Side-chain changes in a minibinder against ribosomal protein bS6

A tryptophan on a β-strand marks the binding site on small ribosomal subunit protein bS6, here from an unclassified member of candidate division Zixibacteria. The site spans the strand surface and an adjoining loop. All structures and binding effects below are computed predictions, with no experimental measurement behind them.

Target sequence: MKKYETTFVLDSVLDNDSIEKEIKKVSDVITNSGGNIIKSEKWGIKRFAYPIAGKQQGFYTYIVFEGSPKTPQELEKIYKLNEACLRFLTVIHSGEEISAVTEKKPEVTTGAK

Starting binder sequence: GEEEARRAYEEALAAAEKLSDPELRRERIRQIREMYEEMKREGAGYRRARIIYALDFPDIEFLNQ

This is the structural model for those sequences.
Amino acid sequence: MKKYETTFVLDSVLDNDSIEKEIKKVSDVITNSGGNIIKSEKWGIKRFAYPIAGKQQGFYTYIVFEGSPKTPQELEKIYKLNEACLRFLTVIHSGEEISAVTEKKPEVTTGAK
Amino acid sequence: GEEEARRAYEEALAAAEKLSDPELRRERIRQIREMYEEMKREGAGYRRARIIYALDFPDIEFLNQ
């Protein structure tokens, strides 16, 4: 088991119920894979440094968890399939190893093609 | 606190300075400075600041390493 930090950014057009539903989907992936959630924090709406896909801001959520090395790959799948997920980053907590699952293609991550 | 936010800022600034395109480099440095002022007002710690720089600037590869 390793500790990970996963942070994801949702389109702020989502209402609070939809945001909670998306957070629960992420949490369920972690717990269903035998992981344990250590911390879950809503950082809230934050303006981007520059627009992405025409969006000026997003809702940031930060989760620290323990899990298997496969859990970051599972999370990447759900982030990529979710058109409301604008950005995401999963890294190893406490500097053990740097996660290789970071997505860097913002122009195609929304499915707005 | 402020020392932790400054450390994250200095790391983001150093990574942005390695960008080869001088116009992009200049723009990213300006944007990182604006975010630093916001993070100081929010009282962001090192980890939170570091993650936000990495999320907001995916084109700066050193931030993801």

The 65-residue binder lays its third helix across target W43 and the neighboring strands, while its second helix and the loop after the third meet target A49 and Y50. Each step alters the working design, the best so far. Changes always refer to binder residues.

Step 1. R28→W + Q31→Y + R48→I + Q65→Y is computed to be strongly unfavorable, with no reliable binding arrangement. Binder R28, Q31 and R48 originally touch target Y50, A49 and W43, respectively, while Q65 has no consistent partner. Bulky rings may crowd the target loop, but no change is tested alone.

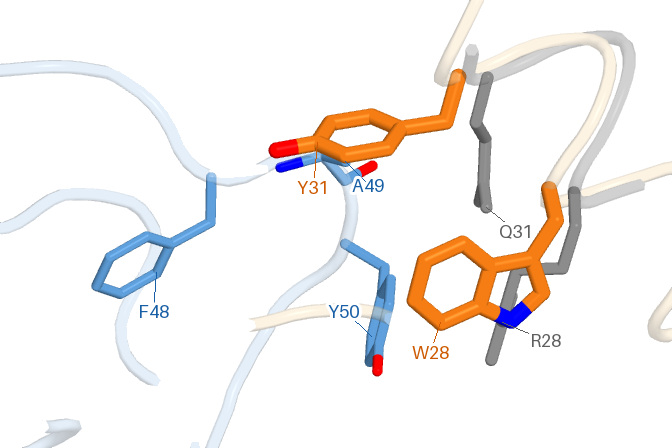
Q31→Y and R28→W overlaid on the earlier pose near target F48, A49 and Y50, with old side chains gray, new ones orange and target residues blue. The close-ups each come from a single predicted structure, whose polar contacts are dashed; a bond that most other predictions lack is treated as absent in the text.

Step 2. Q31→F + R48→F + D56→R + F57→L is predicted to destabilize the complex severely, leaving its geometry uncertain. All the replaced residues contact the target: D56, for example, hydrogen-bonds to target Y60, and F57 lies against target A49 and Y50. Their contributions cannot be separated.

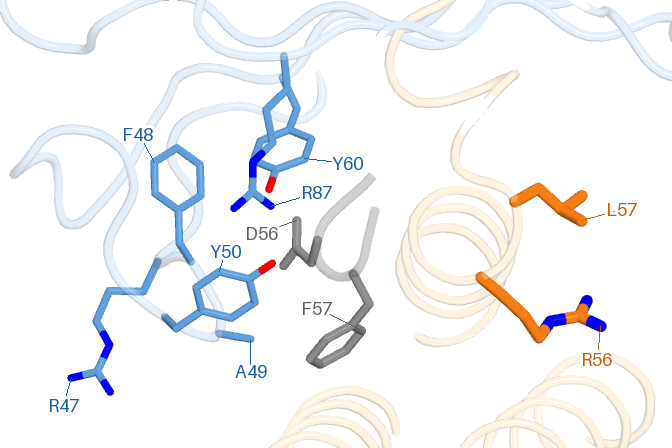
D56→R and F57→L overlaid on the earlier pose near target R47, F48, A49, Y50, Y60 and R87.

Step 3. M35→D alone is computed to be highly unfavorable, and the binder has no dependable placement. This helix 2 methionine rests against target A49. A short, charged aspartate probably suits that nonpolar contact poorly, since it is costly to strip of water.

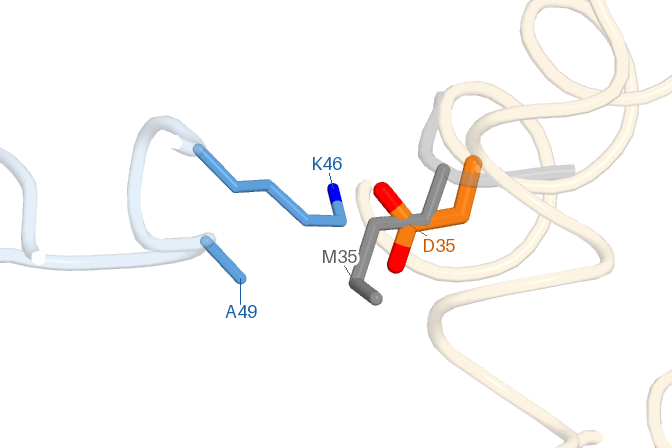
M35→D overlaid on the earlier pose near target K46 and A49.

Step 4. D56→S, at the end of helix 3, is predicted to destabilize the complex. The hydrogen bond to target Y60 disappears, probably because serine is too short. New hydrogen bonds, from its backbone to target Y50 and from binder Q31 to the target A49 backbone, do not compensate. Binder R48 also approaches the similarly positive target K46.

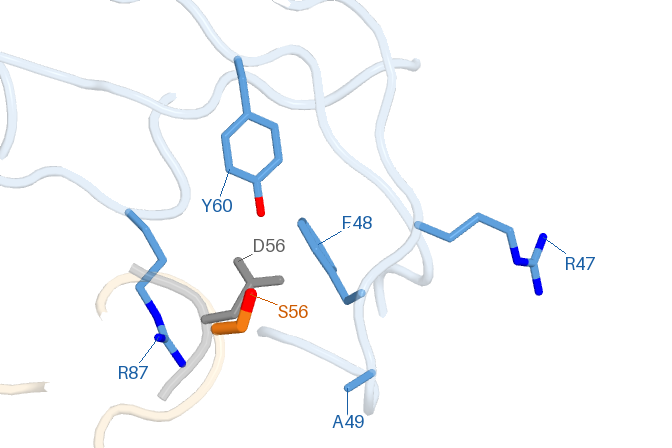
D56→S near target R47, F48, A49, Y60 and R87.

Step 5. For Q31→K + R47→L + F57→I + E61→N, the computed effect is very unfavorable, and no clear docking emerges. Leucine cannot reproduce the salt bridge from binder R47 to target E5. However, the side chains touching target A49 and Y50 also change, so the cause remains open.

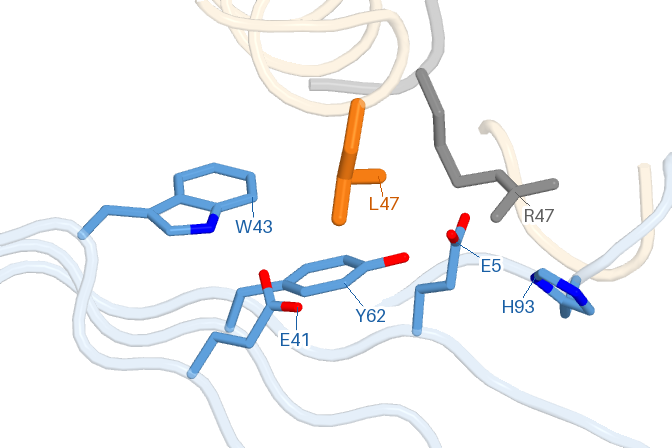
R47→L overlaid on the earlier pose near target E5, E41, W43, Y62 and H93.

Step 6. E38→H + R48→Q + L55→V + P58→E is predicted to destabilize the complex greatly, with no trustworthy pose. Binder L55 normally nestles among target T7, Y60, R87, F88 and L89, a space valine may underfill. Removing the salt bridge from binder E38 to target K46 could also contribute.

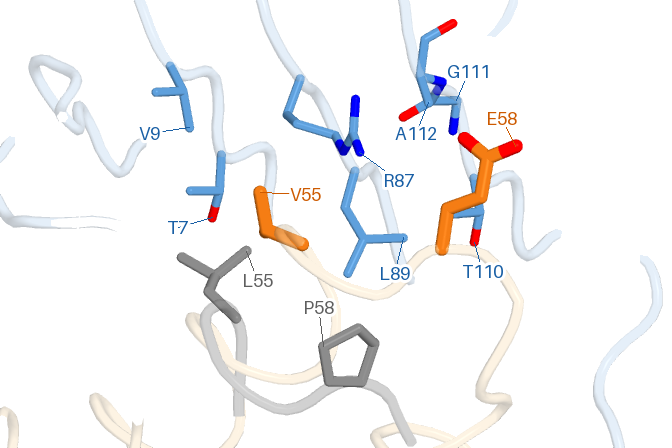
L55→V and P58→E near target T7, V9, R87, L89, T110, G111 and A112.

Step 7. L55→M is computed to be unfavorable. Methionine reaches target F8 and V9, but loses both the contact with target Y60 and the backbone hydrogen bond to target R87 as the binder moves. Leucine's branched shape appears to fit better than a longer, flexible chain.

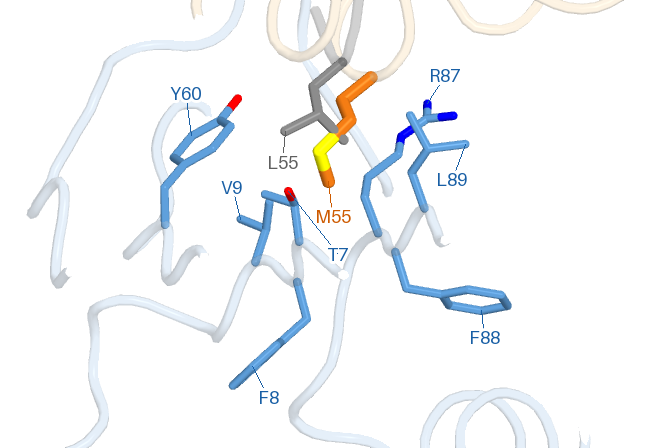
L55→M among target T7, F8, V9, Y60, R87, F88 and L89.

Step 8. A54→I is predicted to stabilize the complex and enters the working design. Alanine on helix 3 only grazes target L89, whereas isoleucine sits firmly against it, plausibly burying more hydrophobic surface. The binder repositions, and its Q31 gains contact with target Y50.

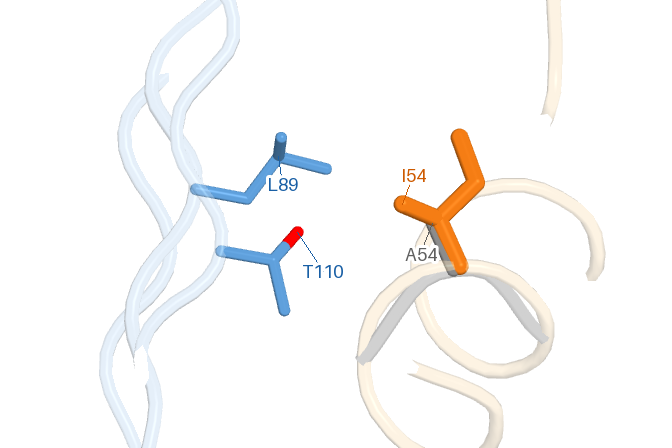
A54→I near target L89 and T110, with the old binder overlaid on the new pose.

Step 9. D56→N is computed to be favorable and is carried forward. Like aspartate in the current pose, asparagine hydrogen-bonds to target Y60 and the target A49 backbone. It trades contact with target F48 for contact with A49 and adds a backbone hydrogen bond to target Y50. A neutral amide may retain aspartate's reach at a lower cost of burial. The gain comes despite binder Q31, E38 and P58 losing their interactions with target Y50, K46 and R87, respectively.

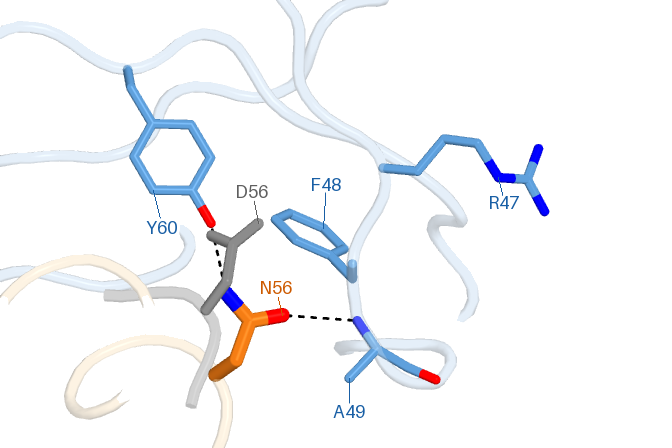
D56→N near target R47, F48, A49 and Y60.

Step 10. With R28→E, the complex is predicted to be strongly destabilized and its arrangement becomes unreliable. The helix 2 arginine lies against target Y50. Glutamate is shorter and oppositely charged, so it may suit the aromatic ring less well or disturb charge pairing within the binder.

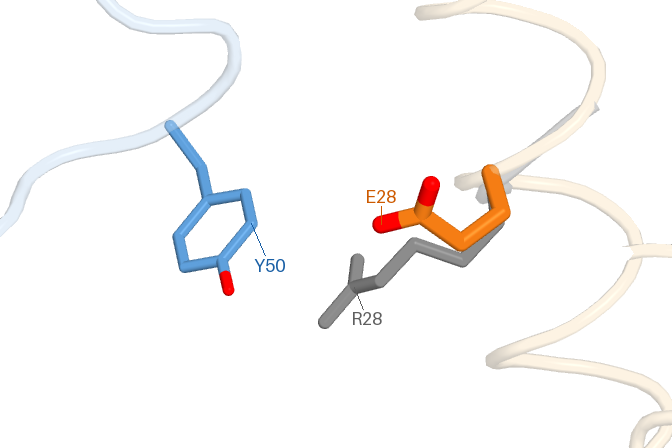
R28→E overlaid on the earlier pose near target Y50.

Step 11. L55→F is computed to be markedly unfavorable. The ring keeps leucine's neighbors and adds target V9, but the backbone hydrogen bond to target R87 is lost. The binder is displaced, its I54 leaving target L89 and its R47 losing close packing with target E5. As with methionine, a longer side chain seems to unseat the helix.

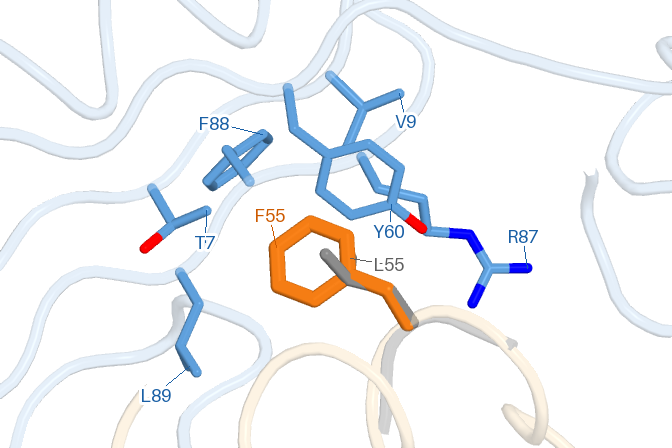
L55→F among target T7, V9, Y60, R87, F88 and L89, with the old binder overlaid on the new pose.

Step 12. A large destabilization is predicted for E2→D + R28→M + L55→Y + P58→N, which yields no credible placement. Binder E2 and P58 have little or no target contact beforehand. Tyrosine at 55 may crowd the site as phenylalanine appears to, although replacing R28 beside target Y50 could matter too.

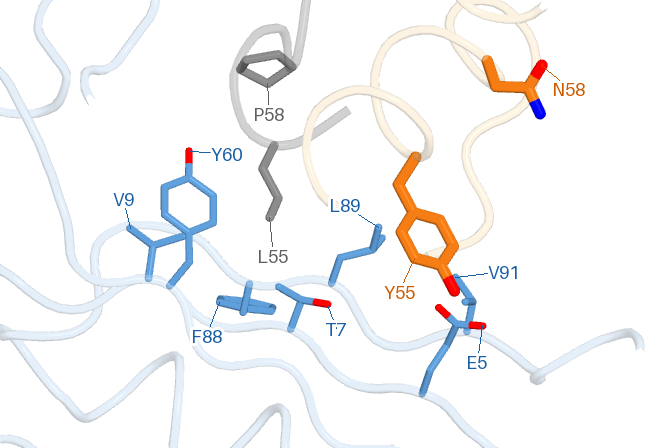
L55→Y and P58→N overlaid on the earlier pose near target E5, T7, V9, Y60, F88, L89 and V91.

Step 13. F57→V is computed to be very unfavorable, leaving the binding mode unresolved. Phenylalanine in the loop after helix 3 covers target A49 and Y50. Valine is also hydrophobic, but probably too small to replace the ring's broad surface.

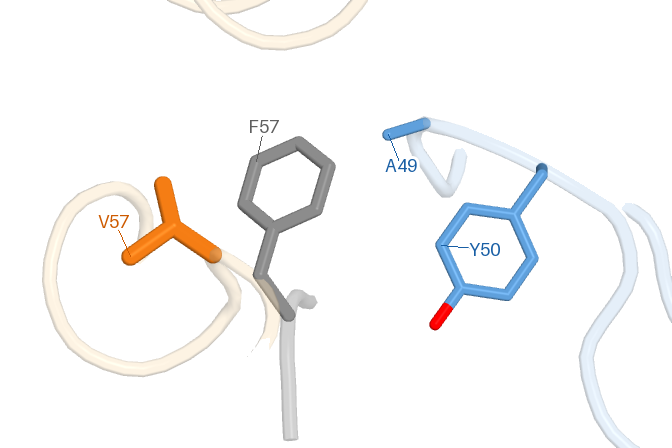
F57→V overlaid on the earlier pose near target A49 and Y50.

Step 14. G1→S + Q31→E + I54→P + L63→E is predicted to destabilize the complex sharply, and no well-defined pose results. Of the replaced residues, only I54 has a firm partner, target L89. Proline could disrupt that contact and helix 3 itself, though its effect is not isolated.

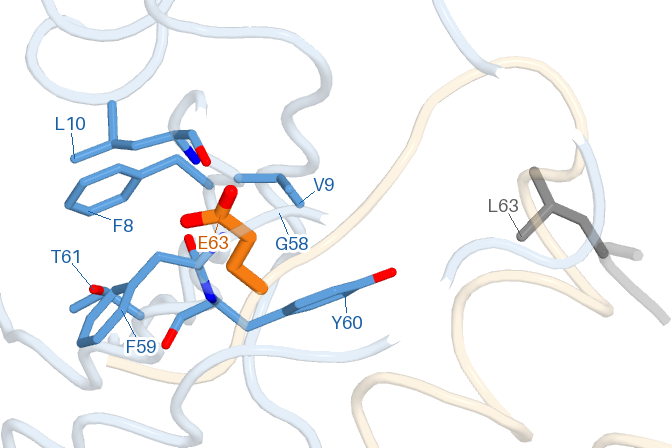
L63→E overlaid on the earlier pose near target F8, V9, L10, G58, F59, Y60 and T61.

Step 15. The loop change D59→K is computed to be strongly unfavorable, with the binder's position uncertain. Aspartate only brushes target Y50, so direct contacts do not explain the result. Charge reversal near a target surface rich in lysine and arginine is one possible cause.

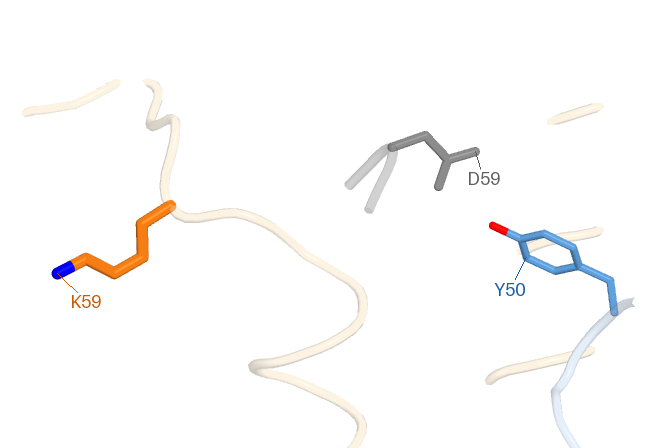
D59→K overlaid on the earlier pose near target Y50.

Step 16. E11→D + E23→R + E27→I + E38→D is predicted to stabilize the complex and joins the working design. None of these positions, on helices 1 and 2, holds a consistent target contact immediately before or after. Elsewhere, binder I52 gains contact with target Y60 and binder R28 leaves target Y50. The benefit appears indirect and cannot be assigned to one change.

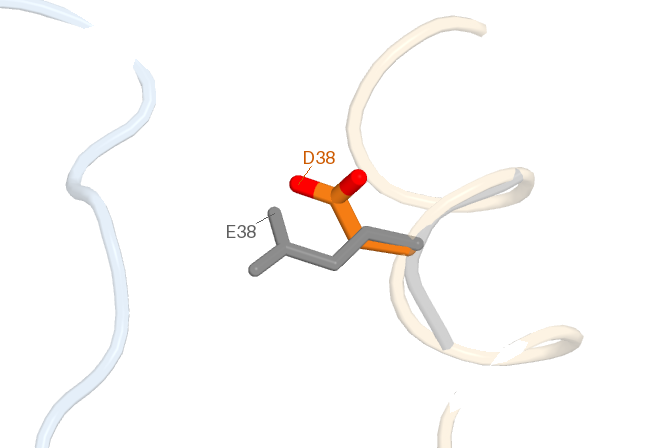
E38→D with the old binder overlaid on the new pose and no target residue close enough to draw.

Step 17. R47→F is computed to be highly unfavorable. The helix 3 arginine forms a salt bridge with target E5, whereas phenylalanine finds no lasting partner and the binder shifts. This acidic spot appears to need a long, positive side chain.

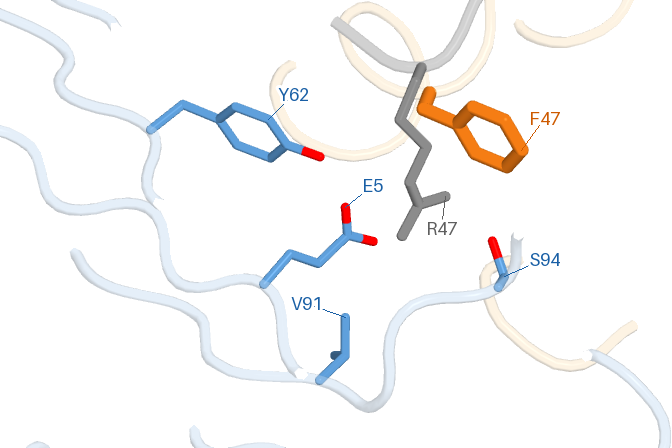
R47→F near target E5, Y62, V91 and S94.

The best design is that of step 16, carrying E11→D + E23→R + E27→I + E38→D + A54→I + D56→N. Its predicted binding is far more favorable than at the start, and its interface is modelled with confidence.

Final binder sequence: GEEEARRAYEDALAAAEKLSDPRLRRIRIRQIREMYEDMKREGAGYRRARIIYILNFPDIEFLNQ

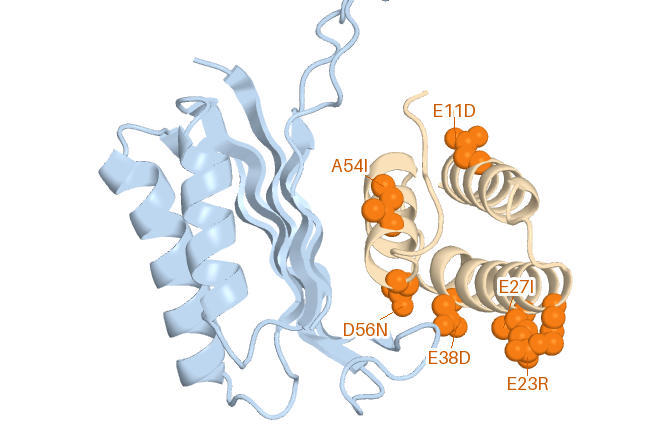
The final complex, with the target pale blue, the binder pale orange and side chains that differ from the start as orange spheres.

For this target, the predictions favor a helix that presents aliphatic side chains to the strands. Binder I51 and I52, never varied, lie against target W43. Isoleucine at 54 covers target L89, and leucine at 55 fits among target T7, Y60 and R87 through L89 while hydrogen-bonding to R87 through its backbone.

At the target loop, the predictions favor asparagine at binder position 56, linking target A49, Y50 and Y60, with nonpolar M35 and aromatic F57 alongside. Complementary charges border this core. Binder R47 pairs with target E5, and the final model also pairs binder R48 with target E41 and binder E42 with target K46, although these latter pairs are not tested alone.

The predictions argue against longer or aromatic side chains at binder position 55, small ones at 56 or 57, an acid at 35 and loss of the positive charge at 47. They also disfavor charge reversal at 28 and 59, even though neither position holds a firm target contact in the final model.